A proline sits between an aspartate and a threonine in a loop of the target, a PIN domain-containing protein. That loop and the neighboring helices, with their mix of charged and nonpolar side chains, formed the site for a helical minibinder of 63 residues.

Target sequence: MSQESPLSGGKEVIVDANIFIAIGDPSNTKFVQFRSAVQTAGVVLKLPRRVIGEVGGRDTYRVQTALDEGWAEIIDAPDPTDGDAVAASDIARRTIANMTDKPEHEVEKTDTILAGLAIQYVRDRSTSGVIVLTDDKPAKEGIQNAVTAQGYTGTIEVYGLADIIGDEPGGSMRLI

Starting binder sequence: NPRERYRNEYLYYIRIAKEMSKYFPLDVVLEFLEKVKKRFPEYAVFVEEYMDKLKRKEKEENQ

Predicted complex (target, then binder):
Amino acid sequence: MSQESPLSGGKEVIVDANIFIAIGDPSNTKFVQFRSAVQTAGVVLKLPRRVIGEVGGRDTYRVQTALDEGWAEIIDAPDPTDGDAVAASDIARRTIANMTDKPEHEVEKTDTILAGLAIQYVRDRSTSGVIVLTDDKPAKEGIQNAVTAQGYTGTIEVYGLADIIGDEPGGSMRLI
Amino acid sequence: NPRERYRNEYLYYIRIAKEMSKYFPLDVVLEFLEKVKKRFPEYAVFVEEYMDKLKRKEKEENQ
């Protein structure tokens, strides 16, 4: 019945740069599978500008390929005066700090903006919802906790790469 | 609640910066935002993105 990708539901899709690290270069089976899933769903990934700066070297090429081919586009960070977005960032940061045994001020600050951005998107746009794609487990939990605490369960969903392309051997059979 | 008070203080200063951006040159606003960033290190990413947005906006308007 529903073997459809989570991306097919008409939701806006915000993507963390670590997805581009996980899929490898354009010749990698995971990259091909992910691109195919995105293009088949008819989605243009929303890539926060700040998050791009974390993709370095060869990984920048992967992001540029998605931009050039038109299945990703750059978006701005949340409005810095948006109290809901800032509060969501606080929840995500505390969650990540607890999971990684770090003080809150040592948490990667760019990981904390995705929850706020998703909330702004749902609140300020005509959309059926938002999907956040991240392959970082602490970030995934932090965003999920923020989403739940702010009352957006189901409207904002958080997925990893495996939820989009599966754990299929093709992705893991890449030669060294 | 100390966390809410800290966040409310941040929001107050960043709103001041947005109001300043209507009346002052970019370099004055950026200097103020550097101070906001140092005072609220947990929100540095929001401040940095706002500073970058202001720089991009000025560049576009000067074209």

All structures and binding changes here were computed, and none was measured. At each step, one or two binder residues were swapped in the best design so far, the working design, and the variant was compared with it.

At the start, the binder's first helix lay against target residues Asp79 to Asp90, its third helix reached from target Arg50 to Ile113, and one of its loops met target Arg93.

The first step was Y10Q+V45I, and its predicted effect on binding was strongly detrimental. Binder Tyr10, in the first helix, had hydrogen-bonded to the backbone of target Pro80 and rested on Val86. Binder Val45, in the third helix, had touched target Arg50, Lys109 and Ile113. The variant could not be placed reliably on the target, and the loss could not be assigned to either swap alone.

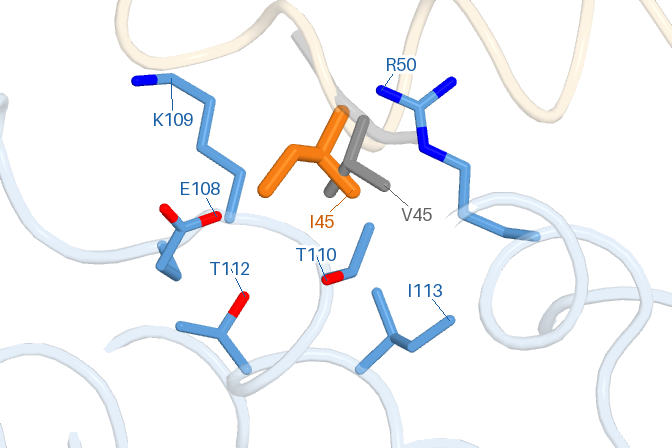
V45I laid onto the earlier pose, with the old side chain in gray, the new one in orange, and target residues including Arg50, Lys109 and Ile113 in blue. Throughout, dashed lines are the polar contacts of just the one model drawn; only those that persist from model to model count as bonds in the text.

When F46I was assessed, the variant was predicted to bind far less strongly than the working design. Binder Phe46, in the third helix, had lain among target Pro78, Pro80, Val86, Ser89 and Ile113. No dependable complex emerged with isoleucine. Although also hydrophobic, it is branched near the backbone and probably could not substitute for a flat ring.

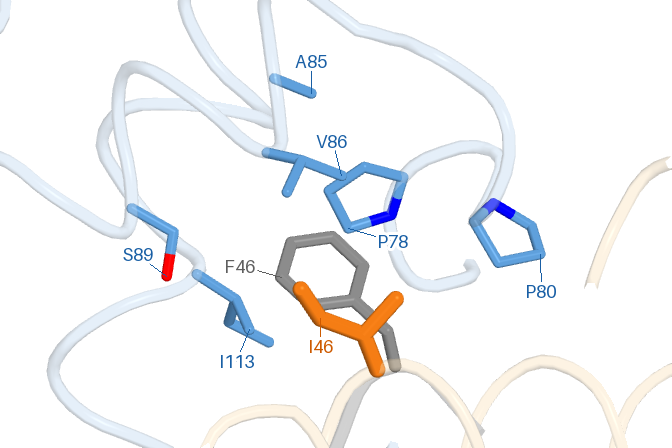
F46I overlaid on the earlier pose, among target Pro78, Pro80, Val86, Ser89 and Ile113.

Bearing Y10W, the binder was expected to bind much less strongly. Tryptophan kept position 10 aromatic, but it is wider than tyrosine and lacks the hydroxyl that presumably bonded to the backbone of target Pro80. With the binder's placement uncertain, crowding and a lost hydrogen bond were both plausible causes.

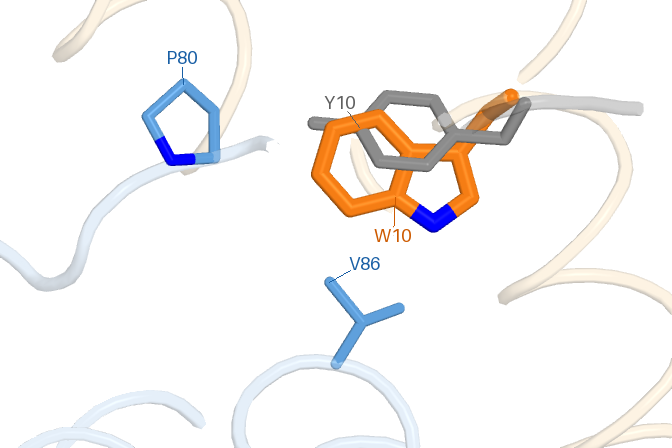
Y10W superimposed on the earlier pose, beside target Pro80 and Val86.

With R56P, the modelled grip on the target loosened sharply. Binder Arg56, late in the third helix, had formed a salt bridge with target Asp76 and lain against Arg49 despite their like charges. Proline removes the charge and, lacking a backbone NH, tends to break helices. Either change might explain why no convincing complex was found.

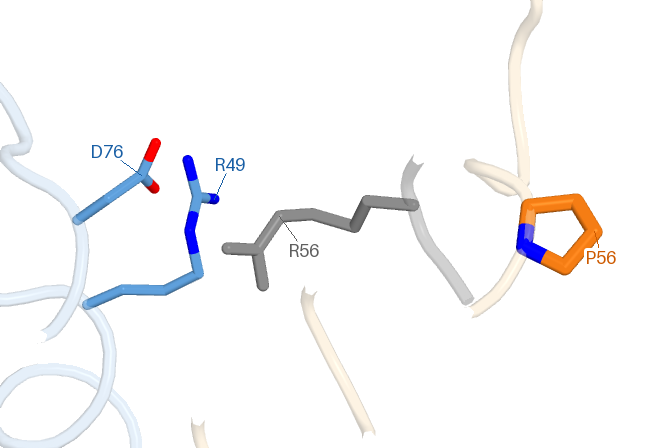
R56P near target Arg49 and Asp76.

Following L11F, predicted affinity was maintained. Binder Leu11, in the first helix, had touched target Thr81, Gly83 and Val86. Phenylalanine kept these contacts and added Asp82, while binder Tyr10 gained packing on target Pro80 and binder Glu42 a backbone hydrogen bond with target Arg93. There was apparently room for a ring, but the added contacts brought no clear advantage, and leucine stayed.

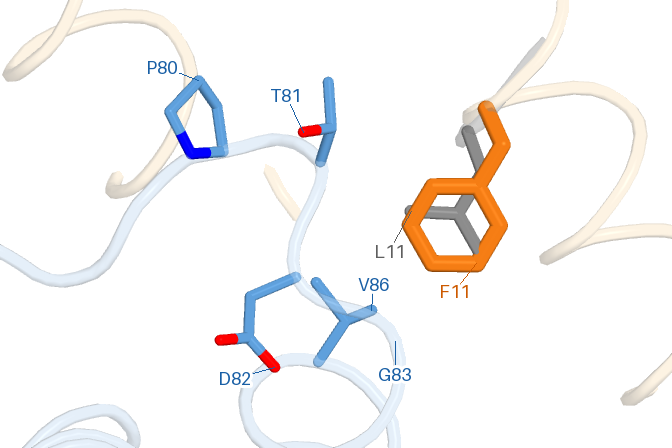
L11F against target Thr81, Asp82, Gly83 and Val86.

The computed effect of R7Y was highly unfavorable. Binder Arg7, in the first helix, had used both parts of its side chain, the stem lying across target Val86 and Ala87 and the charged tip pairing with Asp90. Tyrosine offers nonpolar surface but cannot form that salt bridge, a likely reason the variant had no well-defined position.

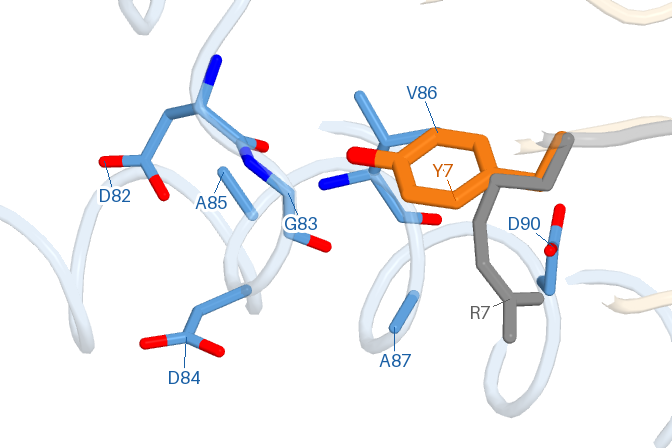
R7Y laid onto the earlier pose, near target Val86, Ala87 and Asp90.

The F46Y variant was predicted to bind about as strongly as the working design. Its ring kept all the packing of binder Phe46 and added hydrogen bonds to target Ser89 and the backbone of Ala85. Burying a hydroxyl costs its bonds to water, which may have offset the gain. The swap was not kept.

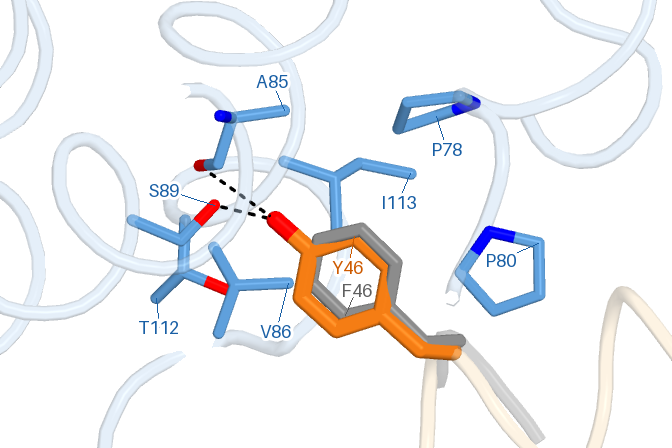
F46Y among target Pro78, Pro80, Ala85, Val86, Ser89 and Ile113.

Carrying Y50E, the binder was expected to hold the target far more weakly. Binder Tyr50, in the third helix, had rested on target Pro80, and aromatic faces pack well against proline rings. Glutamate replaced that face with a negative charge near a loop containing target Asp79. The complex was too uncertain to show which change mattered more.

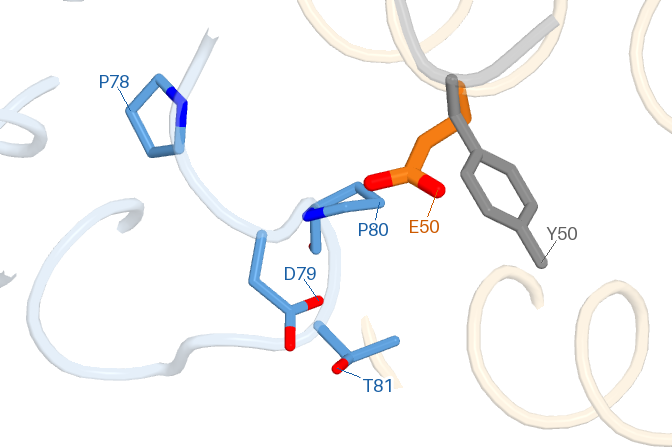
Y50E overlaid on the earlier pose, beside target Pro78, Asp79, Pro80 and Thr81.

With V36I+F46H, the predicted grip tightened. Binder position 36, in the second helix, made no consistent target contact before or after. Binder His46 kept the packing on target Pro80 and hydrogen-bonded to Ser89, but gave up the rest of phenylalanine's packing. Elsewhere, binder Lys53 gained packing and a salt bridge with target Asp76, and binder Leu11 lost touch with target Val86.

The new polar contacts may have outweighed the lost packing, or binder Ile36 may have steadied the fold. Neither swap was tested alone, and both entered the working design.

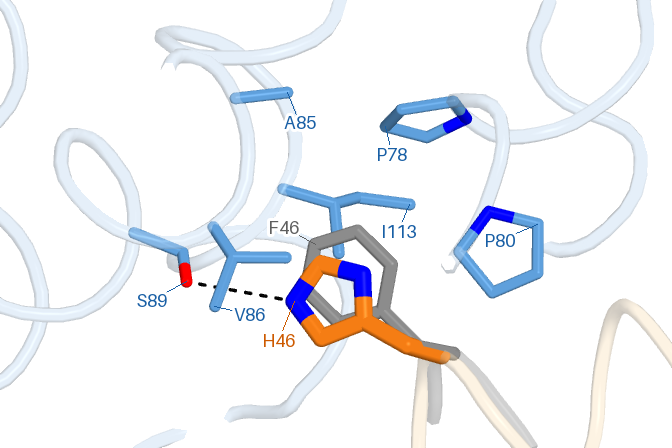
F46H with target Pro78, Pro80, Val86, Ser89 and Ile113.

After L11W, computed affinity fell steeply. Binder Leu11 had been lying against target Thr81 and Gly83, and the variant found no reliable placement. Phenylalanine had fitted here in the earlier design, so the larger double ring may have exceeded the space available.

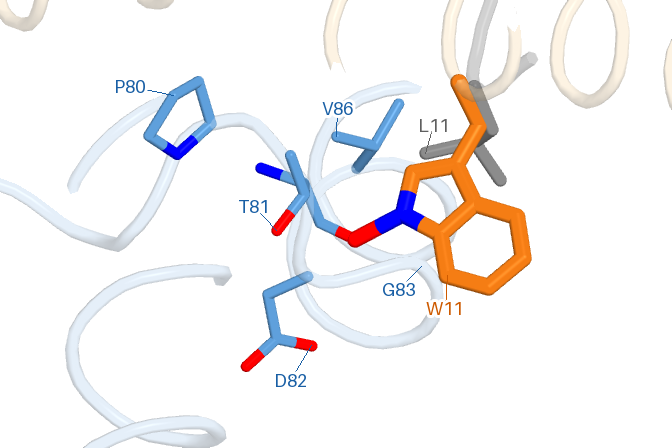
L11W near target Thr81, Gly83 and Val86.

The predicted effect of E42L was favorable. Binder Glu42, a loop residue, had packed against target Arg93 and made a backbone hydrogen bond with it. Leucine preserved both and added packing on target Glu104, while binder Arg3 gained a salt bridge with target Asp90. In the starting design, the glutamate had paired with Arg93 but also sat close to the like-charged Glu104. A neutral side chain probably suited this mixed patch by contacting both without repulsion. The swap was carried forward.

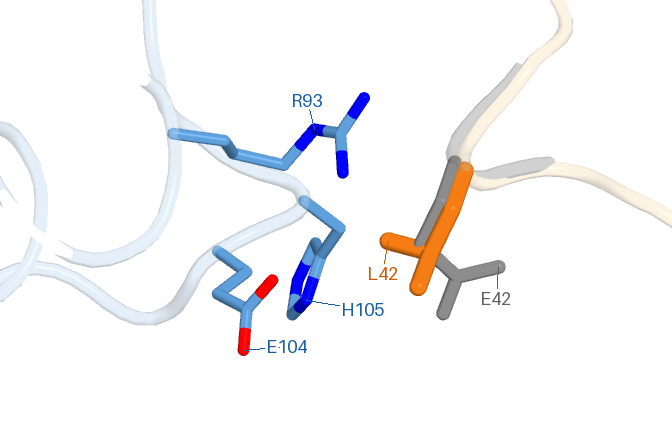
E42L beside target Arg93, Glu104 and His105.

Assessed next, the Y43H variant was predicted to bind much less strongly than the working design. Binder Tyr43, in the same loop, had covered target Val86 and hydrogen-bonded to Asp90 while packing against it. Histidine can also donate a hydrogen bond, but it is shorter and may not have reached. Its complex remained unresolved.

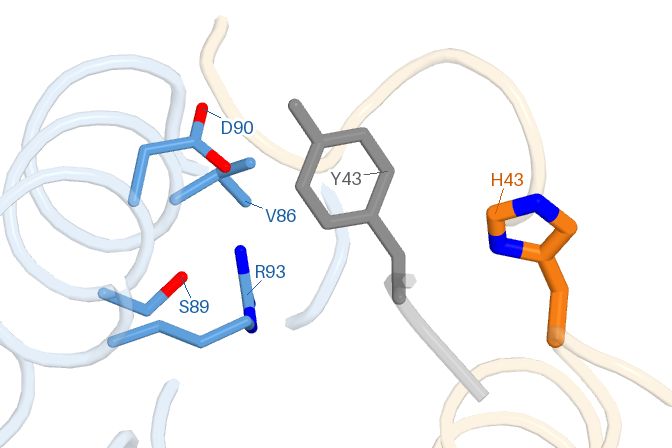
Y43H superimposed on the earlier pose, near target Val86, Ser89, Asp90 and Arg93.

Bearing Y10K, the binder was expected to bind far more weakly. Lysine could in principle donate a hydrogen bond to the backbone of target Pro80, but it is flexible, charged and offers Val86 no ring. No trustworthy arrangement was found. Together with Y10W, this suggested that position 10 needed tyrosine's particular pairing of ring and hydroxyl.

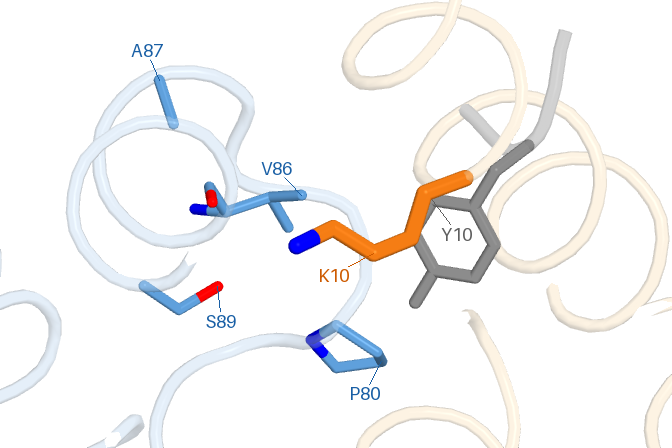
Y10K laid onto the earlier pose, near target Pro80 and Val86.

With Y10G+A44V, the modelled grip slackened greatly, leaving the binder without a settled position. Glycine removed the side chain that had met target Pro80 and Val86, and it also tends to weaken helices. Binder Ala44, at the start of the third helix, had only grazed target Lys109. The earlier swaps made the loss of tyrosine the likelier cause, though the valine could not be excluded.

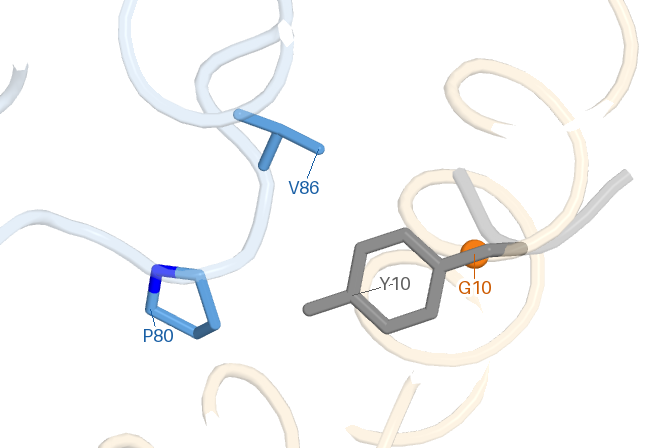
Y10G overlaid on the earlier pose, beside target Pro80 and Val86.

Following Y43V, predicted affinity decreased sharply, and the complex was again ill-defined. Valine is short and has no polar group with which to replace the hydrogen bond from binder Tyr43 to target Asp90. Since histidine had also fared poorly, the position seemed to require both reach and a donor at the tip.

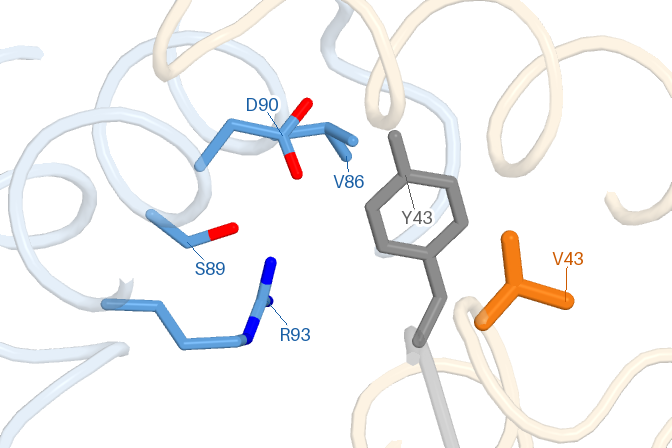
Y43V superimposed on the earlier pose, near target Val86 and Asp90.

The computed effect of Y50D was severely detrimental. Like glutamate, aspartate put a charge where the ring of binder Tyr50 had covered target Pro80, and it offered even less surface. The binder could not be positioned with any certainty.

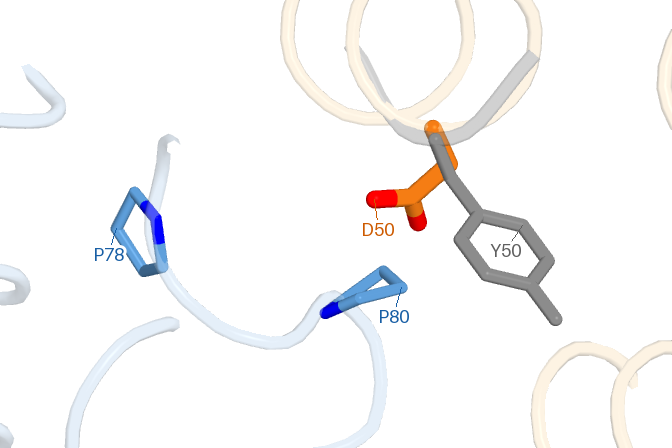
Y50D laid onto the earlier pose, beside target Pro78 and Pro80.

The L42F+A44Q variant was predicted to bind about as strongly as the working design. Binder Phe42 extended the packing on target Arg93 and Glu104 to His105, but lost the backbone hydrogen bond. Binder Gln44 settled against target Lys109, and binder Val45 reached target Thr110. Meanwhile, binder Arg3 lost its salt bridge with target Asp90, and binder His46 lost its contacts with target Pro80 and Ser89. Gains and losses appeared to cancel, and neither swap was retained.

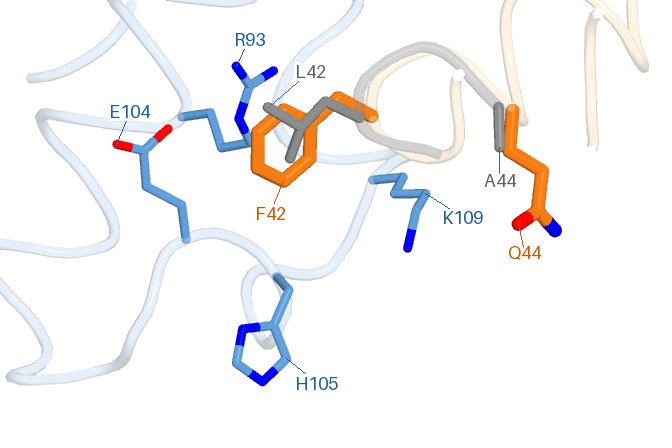
L42F+A44Q with target Arg93, Glu104, His105 and Lys109.

Carrying Y50H, the binder was expected to bind much less strongly, with no credible complex. Histidine kept a ring at position 50 and is mostly uncharged, so negative charge alone could not explain the losses here. All three replacements were consistent with target Pro80 needing tyrosine's larger, less polar face.

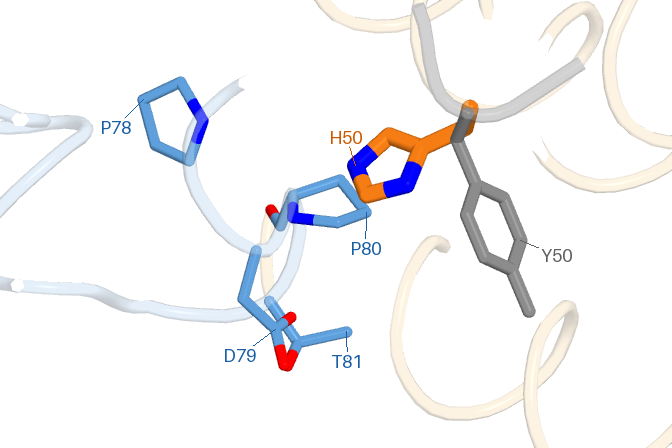
Y50H overlaid on the earlier pose, beside target Pro78, Asp79, Pro80 and Thr81.

With E49D, the predicted grip became firmer. Binder Glu49, in the third helix, had formed a salt bridge with target Arg50 and packed against both it and Ala77. The shorter aspartate kept the salt bridge and the Ala77 contact but no longer packed on the arginine. Binder Glu48 gained a salt bridge with target Lys109, while binder His46 lost its hydrogen bond to target Ser89 and binder Lys53 its salt bridge with target Asp76. The shorter acid may have let the helix sit more comfortably, but this exchange of contacts did not clearly explain the gain. The swap was kept.

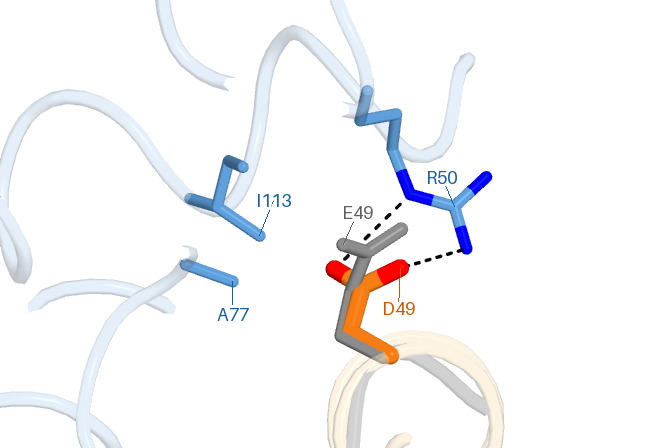
E49D near target Arg50, Ala77 and Ile113.

The best design overall thus carried V36I+E42L+F46H+E49D. Its interface was modelled with confidence, and it was predicted to bind far better than the starting design.

Final binder sequence: NPRERYRNEYLYYIRIAKEMSKYFPLDVVLEFLEKIKKRFPLYAVHVEDYMDKLKRKEKEENQ

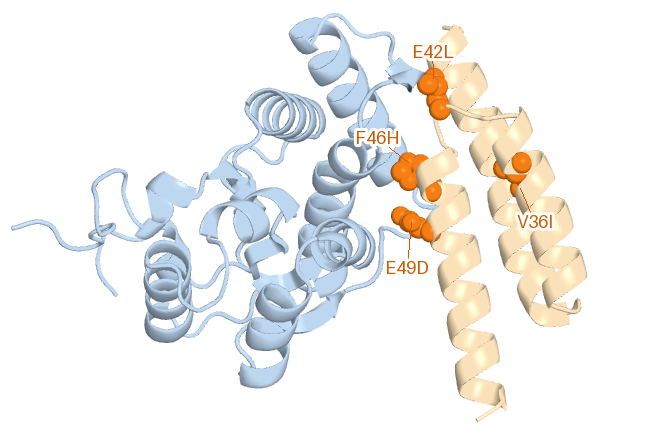
The final complex, with the target in pale blue, the binder in pale orange, and side chains that differ from the start as orange spheres.

The predictions favored a binder that surrounds target Pro80 and Val86 with rings. Tyrosine was preferred at binder position 10 to bond to the Pro80 backbone, at 50 to cover the proline, and at 43 to span Val86 and Asp90. Binder position 46 accepted phenylalanine, tyrosine or histidine, the last adopted alongside Ile36. Position 11 accepted leucine or phenylalanine against target Thr81.

Around this core, the predictions favored matched charges: binder Arg7 with target Asp90, binder Arg56 with target Asp76, and acids at binder positions 48 and 49 with target Arg50, aspartate being preferred at 49. Between target Arg93 and Glu104, a neutral leucine at binder position 42 was favored over glutamate. They argued against replacing the three tyrosines with any residue tried, and against isoleucine at binder position 46, tryptophan at 11, tyrosine at 7 and proline at 56.